Designing a nanobody against a DUF6984 family protein

The target is a DUF6984 family protein from Acetobacteraceae, or possibly one domain of it: MRIINNYELYFCKILYSAIPMSMDVSGNQFVWVVNQEMGSIRADYCTIYSPVHAVSTCETKDIDETPVVITLLLTKKNKFGELDFWKVNDEPIKNFFYLMENVEGSKNR

The starting binder is a nanobody (VHH) of 126 residues: EVQLVESGGGVVQPGGSLRLSCAASGFTFSDYIMYWYRQAAGIERELIASIGPFGSIYYVDSVKGRFTISRDNSENTMYLQMNSLRAEDTGLYYCAKDPLGVEYTSGTRRLDLLVWGQGTLVTVSS

A model of the two together, with the target as the first chain:
Amino acid sequence: MRIINNYELYFCKILYSAIPMSMDVSGNQFVWVVNQEMGSIRADYCTIYSPVHAVSTCETKDIDETPVVITLLLTKKNKFGELDFWKVNDEPIKNFFYLMENVEGSKNR
Amino acid sequence: EVQLVESGGGVVQPGGSLRLSCAASGFTFSDYIMYWYRQAAGIERELIASIGPFGSIYYVDSVKGRFTISRDNSENTMYLQMNSLRAEDTGLYYCAKDPLGVEYTSGTRRLDLLVWGQGTLVTVSS
């Protein structure tokens, strides 16, 4: 378990901007990594079994030009739940900082 | 009700061409990344191409330069133009989309979350 880092917060800010809810995650948020290959994180008050639902998504690219889909998921009480990273070919993300270079927008789901 | 219906499969000789279609309904087609997968006998489905709502396109290396993915948002339809077909391209071709409002749990694979069509068979006979 660790504190959320700046690139994770960067994507949270983008994804919350597409929904009518206030961003309730800050630089003080404790998280845990729930997918080592993709780097998906959950809020510390969620277990790996806690249900979450998708509310916003954006698209970027890894350094090898493969699309990466980034999804904000909330708890049933609409608190920050999960930030999910998915490289569409299921290979590990090679460069997480590169993901910030080419973000292609954000959509409410 | 979400529906994805593939068509355009058939039997062709090596070097031939086919155009697959995926007709979509029951969701806002223009908002979603759409995928083509294929499945050869006895193996799991593999991603071959994707097309995003913002125009991003991905191909697996084995089809790059031979296959072209496209979409027509006014017709709610995705296409796969397959040229220079090879015997190893034989398989069942599926279109897929990301799920709507799915609750994620530990151990969930992306393949288990996608919404799938029924598939269209492509046979490349030598």

The site is made of target strands and neighbouring loops. Residues are numbered sequentially along each chain, not by an antibody scheme. In the starting complex, the binder's CDR1 loop places Ile33 against the target's Glu59 and Val69, Tyr35 against Trp86 and Val88, and Asp31 in a salt bridge with Lys107. From CDR2, Phe54 lies on the target's Glu104, Gly105 and Lys107, while Tyr58 covers a patch around Pro67. The long CDR3 reaches the target's loop at Ile48 to Val52, as well as Asp84, Trp86 and the last residue, Arg109.

All structures and changes in binding described here are computed, and none is measured at the bench. Each mutant is made from the best design so far, called the template, and is compared with it.

1. What happens when P99G replaces a rigid proline in CDR3 with glycine? Computed binding goes up, and the mutant becomes the template. The backbone of Pro99 hydrogen-bonds to the target's Arg109, whereas Gly99 has no lasting contact. Next door, however, the binder's Asp98 gains a salt bridge with Arg109, and its Leu47 and Phe54 pick up the target's Asn89 and Ser106, respectively. A freer backbone may let the neighbours settle into better positions.

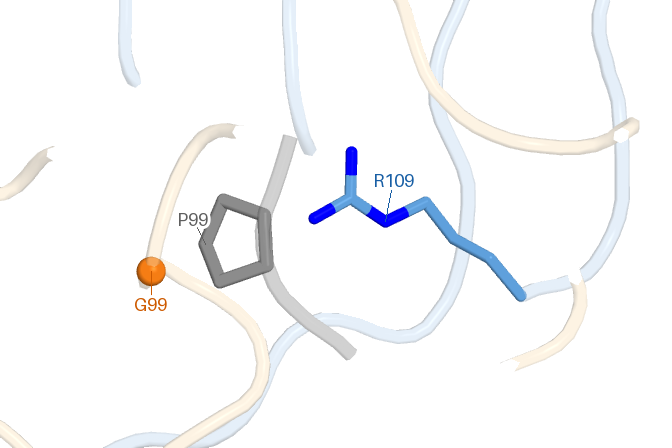
P99G is shown with Arg109, with the old side chain in gray, the new residue in orange and the target in blue. These views use one predicted model apiece and draw its polar contacts as dashes; the text follows the consensus of the predictions, so the two can differ.

2. How does Y58S, which trades a CDR2 tyrosine for a small serine, affect the complex? It is predicted to destabilize it severely, and the template keeps Tyr58. The tyrosine spreads across the target's Thr66, Pro67, Val88 and Asn89, a surface that serine is probably too small to cover. The mutant cannot be placed reliably on the target, so its own contacts are unknown.

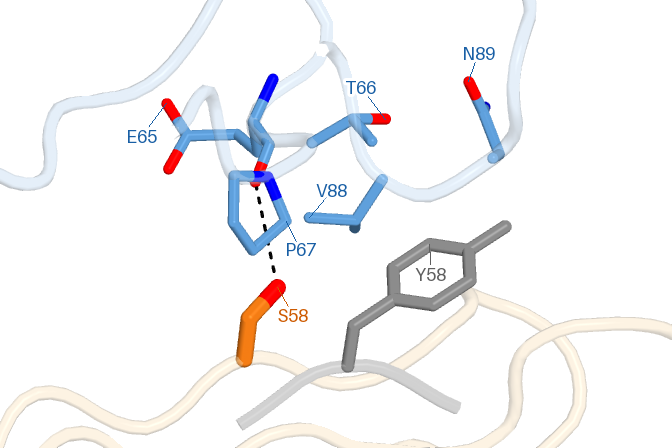
Y58S is shown with the target's Glu65, Thr66, Pro67, Val88 and Asn89.

3. What comes of D112E, which lengthens an acidic CDR3 side chain by one carbon? The mutant ranks far lower and is discarded. Asp112 has no persistent contact with the target, and the arrangement of the complex with Glu112 is uncertain. The contacts offer no explanation, although the aspartate could be helping to shape its own loop.

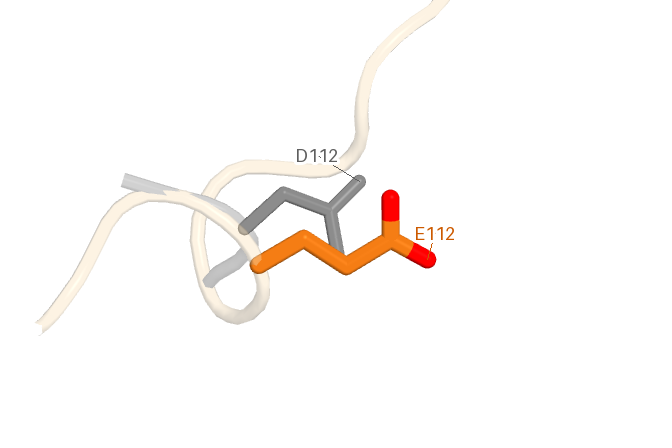
D112E is laid onto the template's pose, with no target residue near enough to draw.

4. How does the same exchange fare at the other end of CDR3, as D98E? Predicted affinity decreases, so Asp98 stays. The aspartate rests against the target's Trp86 and pairs with Arg109, while the longer glutamate pairs with Lys107 instead. The binder's Leu100 also shifts from the target's Thr71 to Thr57 and Arg109, and the Leu47 and Phe54 contacts gained with P99G disappear. Keeping the charge seems insufficient when its reach changes.

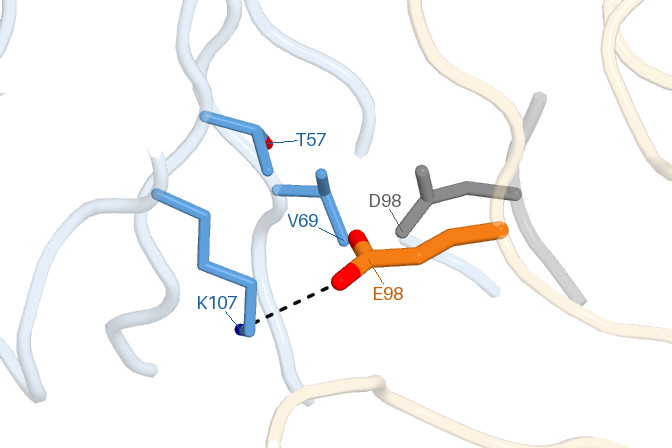
D98E is shown with the target's Thr57, Val69 and Lys107, with the old binder laid onto the new pose.

5. What if L100Q puts a polar glutamine in place of a CDR3 leucine? Computed binding goes down, and the mutation is dropped. Leu100 sits against the target's Thr71, whereas Gln100 hydrogen-bonds to the backbone of Arg109. The binder's Tyr35, Leu47 and Phe54 all lose some packing too. The new hydrogen bond apparently does not make up for the poorer fit.

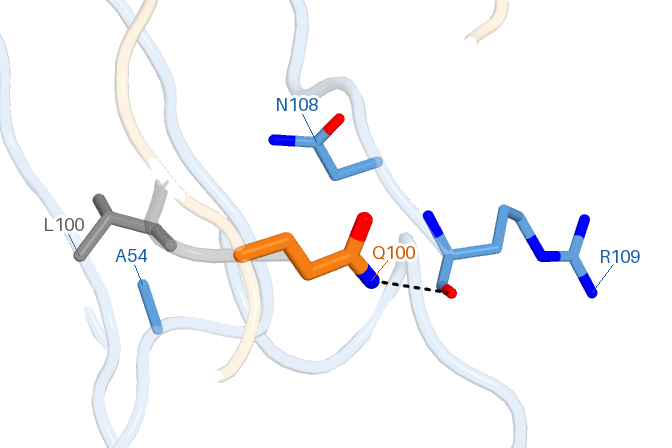
L100Q is shown with the target's Ala54, Asn108 and Arg109, with the old binder laid onto the new pose.

6. What does Y35L do by swapping an aromatic ring in CDR1 for a branched side chain? Predicted binding is improved, and Leu35 joins Gly99 in the template. Before the swap, Tyr35 touches the target's Val88; afterwards, Leu35 meets Trp86, and the binder's Ser56 comes against the target's Pro67. A compact nonpolar side chain may fit this hydrophobic patch more easily than a long ring tipped with a hydroxyl.

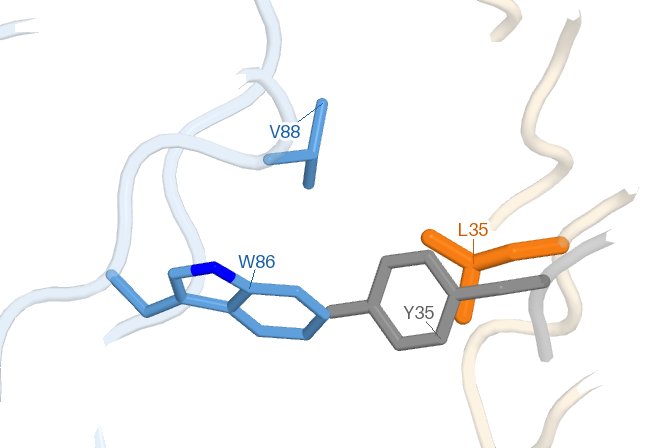
Y35L is shown with the target's Trp86 and Val88.

7. What follows from R110K, an exchange of one positive CDR3 residue for another? The mutant ranks lower, so Arg110 is retained. Both side chains form a salt bridge with the target's Asp84 and lean on Trp86. The differences lie elsewhere: the binder's Glu103 loses its salt bridge with the target's Lys76, and its Tyr104 leaves Leu73 and trades a hydrogen bond to Glu82 for simple packing. The cost may come from this rearrangement of the loop.

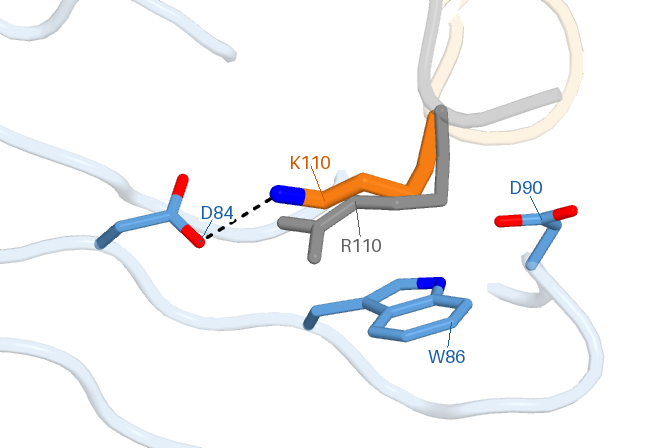
R110K is shown with the target's Asp84, Trp86 and Asp90.

8. How does the complex respond to S56R, which puts a long arginine into CDR2? Predicted binding is essentially unchanged, and the template keeps Ser56. The serine hydrogen-bonds to the target's Glu59 and touches Pro67. Arginine reaches further, making a salt bridge with Glu104 and hydrogen bonds to the backbone of Thr60 and Asn102, but it also approaches the positive Lys61. Repulsion and the cost of ordering a flexible side chain may cancel the gains.

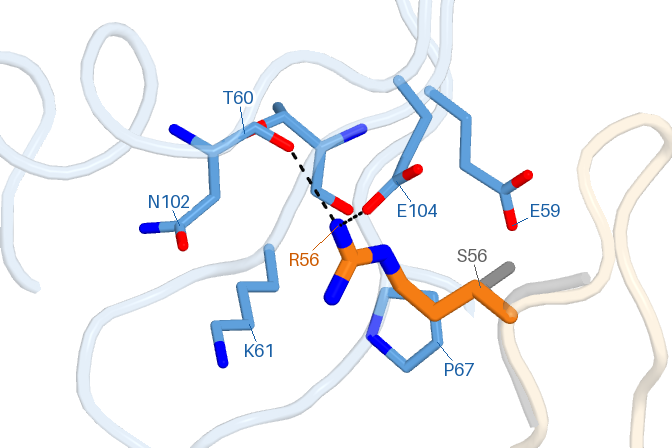
S56R is shown with the target's Glu59, Thr60, Lys61, Pro67, Asn102 and Glu104.

9. What is the effect of shortening a CDR3 acid with E103D? The mutant ranks about level with the template and is not adopted. Glu103 forms a salt bridge with the target's Lys76, while Asp103 finds no regular partner. Meanwhile, the binder's Leu100 gains contact with the target's Asp84. Either the bridge contributes little or the new packing offsets its loss.

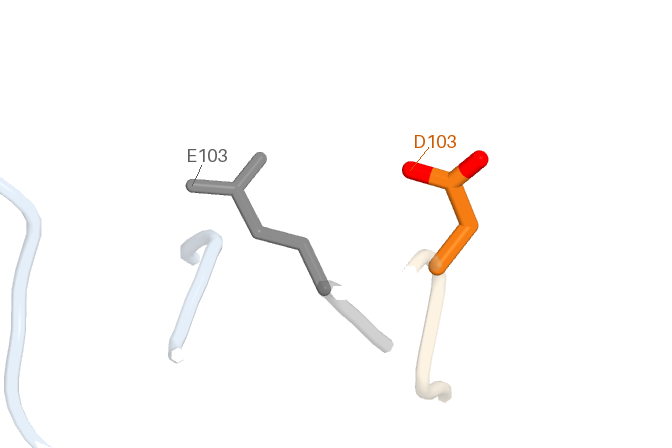
E103D is shown with the old binder laid onto the new pose and no target residue close enough to draw.

10. What happens when Y58N gives the CDR2 tyrosine's place to asparagine? Predicted affinity decreases, and Tyr58 stays. Asn58 keeps contact with the target's Pro67 but gives up Thr66, Val88 and Asn89, and the binder's nearby Ser56 slips off Pro67. Taken with Y58S, this suggests that a small polar side chain is a poor substitute for the broad ring.

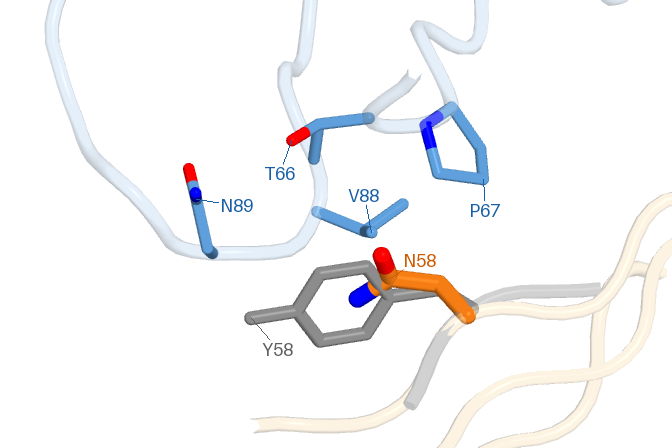
Y58N is shown with the target's Thr66, Pro67, Val88 and Asn89.

11. What if D98A trims a CDR3 aspartate to an uncharged alanine? Computed binding goes down sharply, and the template is left as it is. Ala98 still touches the target's Trp86 but cannot make the aspartate's salt bridge with Arg109. Packing also thins at the binder's Phe54, Ser56 and Tyr58, so the acid may help to seat the nanobody as a whole.

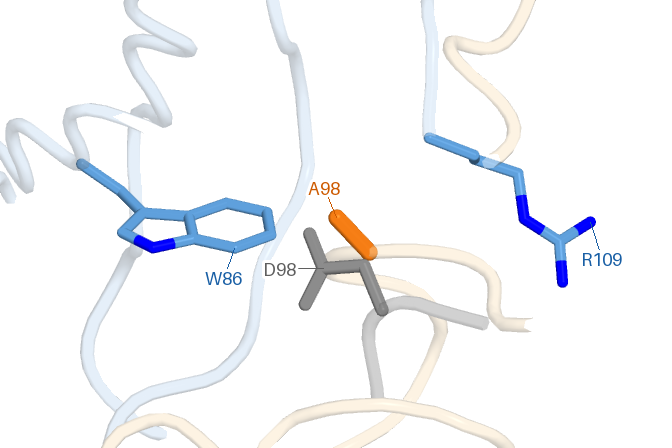
D98A is shown with the target's Trp86 and Arg109.

12. How does P53S, from proline to serine in CDR2, turn out? It is predicted to stabilize the complex and is carried forward with P99G and Y35L. Pro53 only rests against the target's Glu59, whereas Ser53 hydrogen-bonds to it through both backbone and side chain. Serine offers a backbone NH and a hydroxyl that proline lacks, which probably explains the gain. The binder's Ser56 moves its hydrogen bond from Glu59 to the target's Glu104, and Leu35 takes over from Tyr58 on the target's Val88.

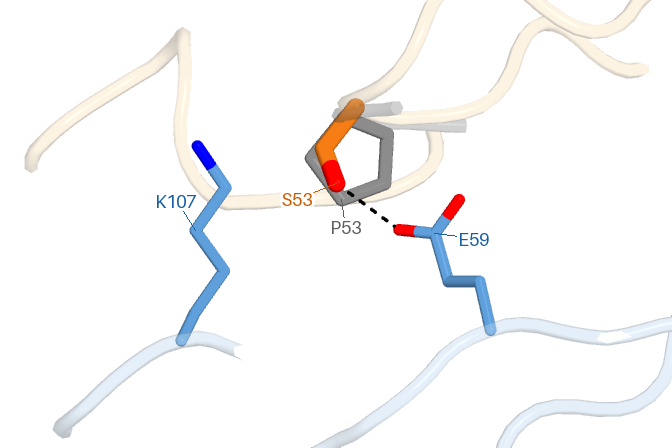
P53S is shown with the target's Glu59 and Lys107.

13. What does R110N do by making a CDR3 arginine shorter and neutral? Computed binding holds about steady, and the template keeps Arg110. Asn110 gives up both the salt bridge with the target's Asp84 and the contact with Trp86. Those interactions therefore look dispensable here. Lysine preserves them in the earlier template and still ranks lower, so direct contacts are a poor guide to this position.

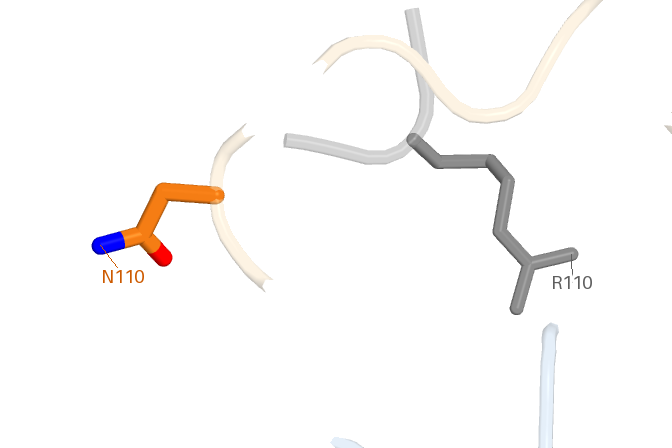
R110N is shown with the old binder laid onto the new pose and no target residue within drawing range.

14. What comes of placing an aromatic ring in CDR3 with D98F? Predicted binding is greatly reduced, and the mutant is set aside. In this template, Asp98 touches the target's Trp86 and no longer holds a salt bridge with Arg109. Phe98 reaches both Trp86 and Val69, but the binder's Leu35 loses Trp86, perhaps crowded out by the ring. Since glutamate, alanine and phenylalanine all rank lower, a short acid seems to matter for more than that one bridge.

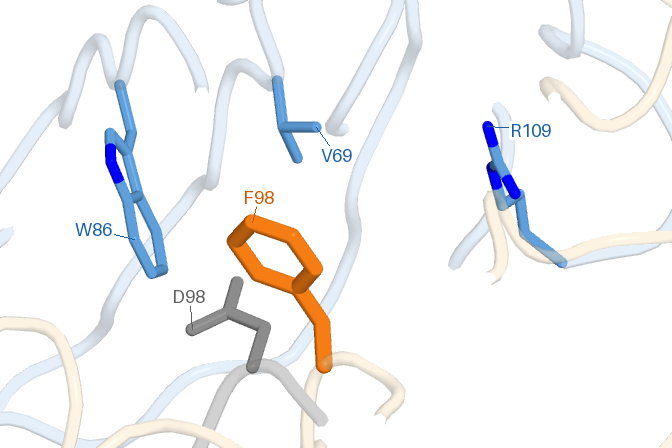
D98F is shown with the target's Val69, Trp86 and Arg109.

15. How does I33Y fare, with a larger side chain in CDR1? It ranks lower, leaving Ile33 in place. Isoleucine touches the target's Val69, and tyrosine extends this to Glu59, Pro67 and Val88. However, the binder's Leu35 loses Val88, its Ser56 switches from Glu104 back to Glu59, and its Lys97 ends up near the target's Arg109, also positive. The wider footprint may not repay these disturbances.

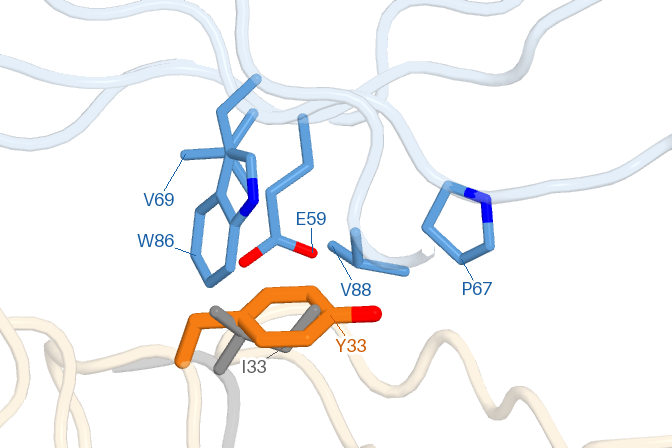
I33Y is shown with the target's Glu59, Pro67, Val69, Trp86 and Val88.

16. What does E103D do in CDR3 now that the template carries Ser53? Predicted affinity stays about the same, and Glu103 remains. This time both acids form the salt bridge with the target's Lys76, while the binder's Leu100 loses contact with the target's Leu73. The outcome is similar whether or not the bridge survives, which suggests that it carries little weight.

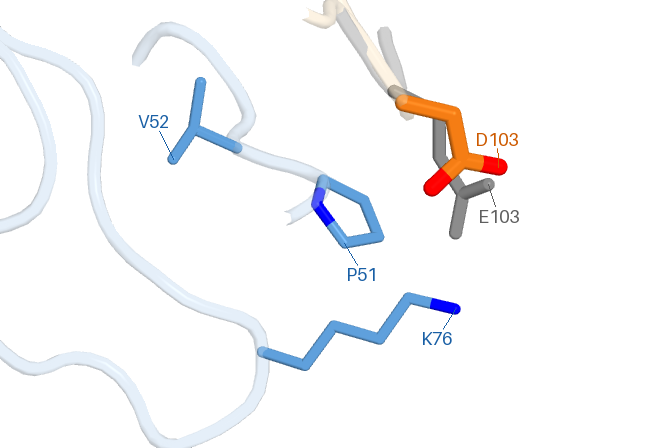
E103D is shown with the target's Pro51, Val52 and Lys76.

17. How does I33V fare, with a smaller side chain in CDR1? The mutation is predicted to destabilize the complex and is not kept. Val33 contacts the target's Glu59 instead of Val69. As with I33Y, the binder's Leu35 comes off the target's Val88 and its Ser56 loses the hydrogen bond to Glu104. Isoleucine appears to be a good size for reaching Val69 while leaving these other contacts intact.

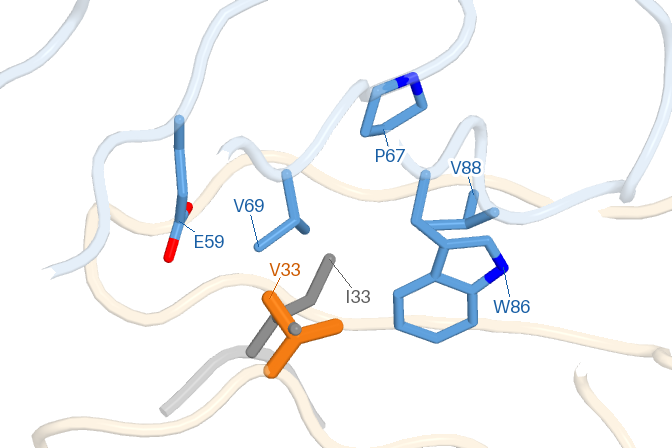
I33V is shown with the target's Glu59, Pro67, Val69, Trp86 and Val88.

18. What if F54I replaces a flat CDR2 ring with a branched hydrophobic side chain? Predicted binding is reduced, so Phe54 stays. The ring lies against the target's Glu59 and along the strand from Glu104 to Lys107, whereas Ile54 reaches only Glu104. The salt bridge between the binder's Asp31 and the target's Lys107 also disappears. This stretch seems to call for a broad, flat surface, beyond hydrophobicity alone.

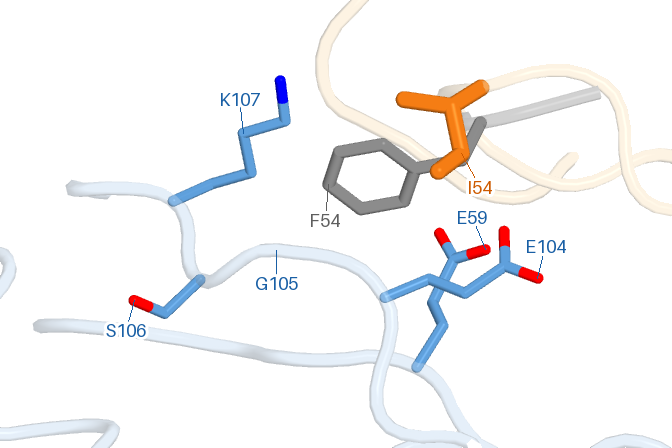
F54I is shown with the target's Glu59, Glu104, Gly105, Ser106 and Lys107.

The best design overall carries Y35L, P53S and P99G. It ranks far higher than the starting nanobody, and its interface is predicted with confidence.

Its sequence is: EVQLVESGGGVVQPGGSLRLSCAASGFTFSDYIMLWYRQAAGIERELIASIGSFGSIYYVDSVKGRFTISRDNSENTMYLQMNSLRAEDTGLYYCAKDGLGVEYTSGTRRLDLLVWGQGTLVTVSS

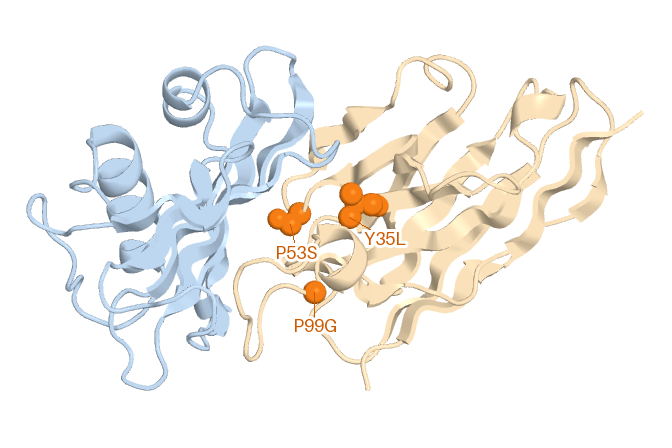
The whole final complex is shown with the target in pale blue, the binder in pale orange and the side chains that differ from the start as orange spheres.

Against this target, the predictions favor well-fitted nonpolar side chains over the patch formed by Val69, Trp86 and Val88, with isoleucine at binder position 33 and leucine at 35. In CDR2, they favor serine at 53 to donate hydrogen bonds to the target's Glu59, phenylalanine at 54 to cover the strand from Glu104 to Lys107, and tyrosine at 58 over Thr66 and Pro67. In CDR3, they favor a short acid at 98, a flexible glycine at 99 and a hydrophobic leucine at 100, along with aspartate at 112 despite its lack of a lasting target contact.

The changes to avoid, by the same predictions, are swapping the binder's rings at 54 and 58 for smaller side chains, resizing Ile33, making Leu100 polar, and replacing Asp98 or Asp112, even with glutamate. The salt bridges from binder positions 103 and 110 appear less important, although lysine at 110 is disfavored. Larger side chains at 33, 56 and 98 touch more of the target without improving computed binding, so the predictions favor a residue that fits among its neighbours over one that simply reaches further.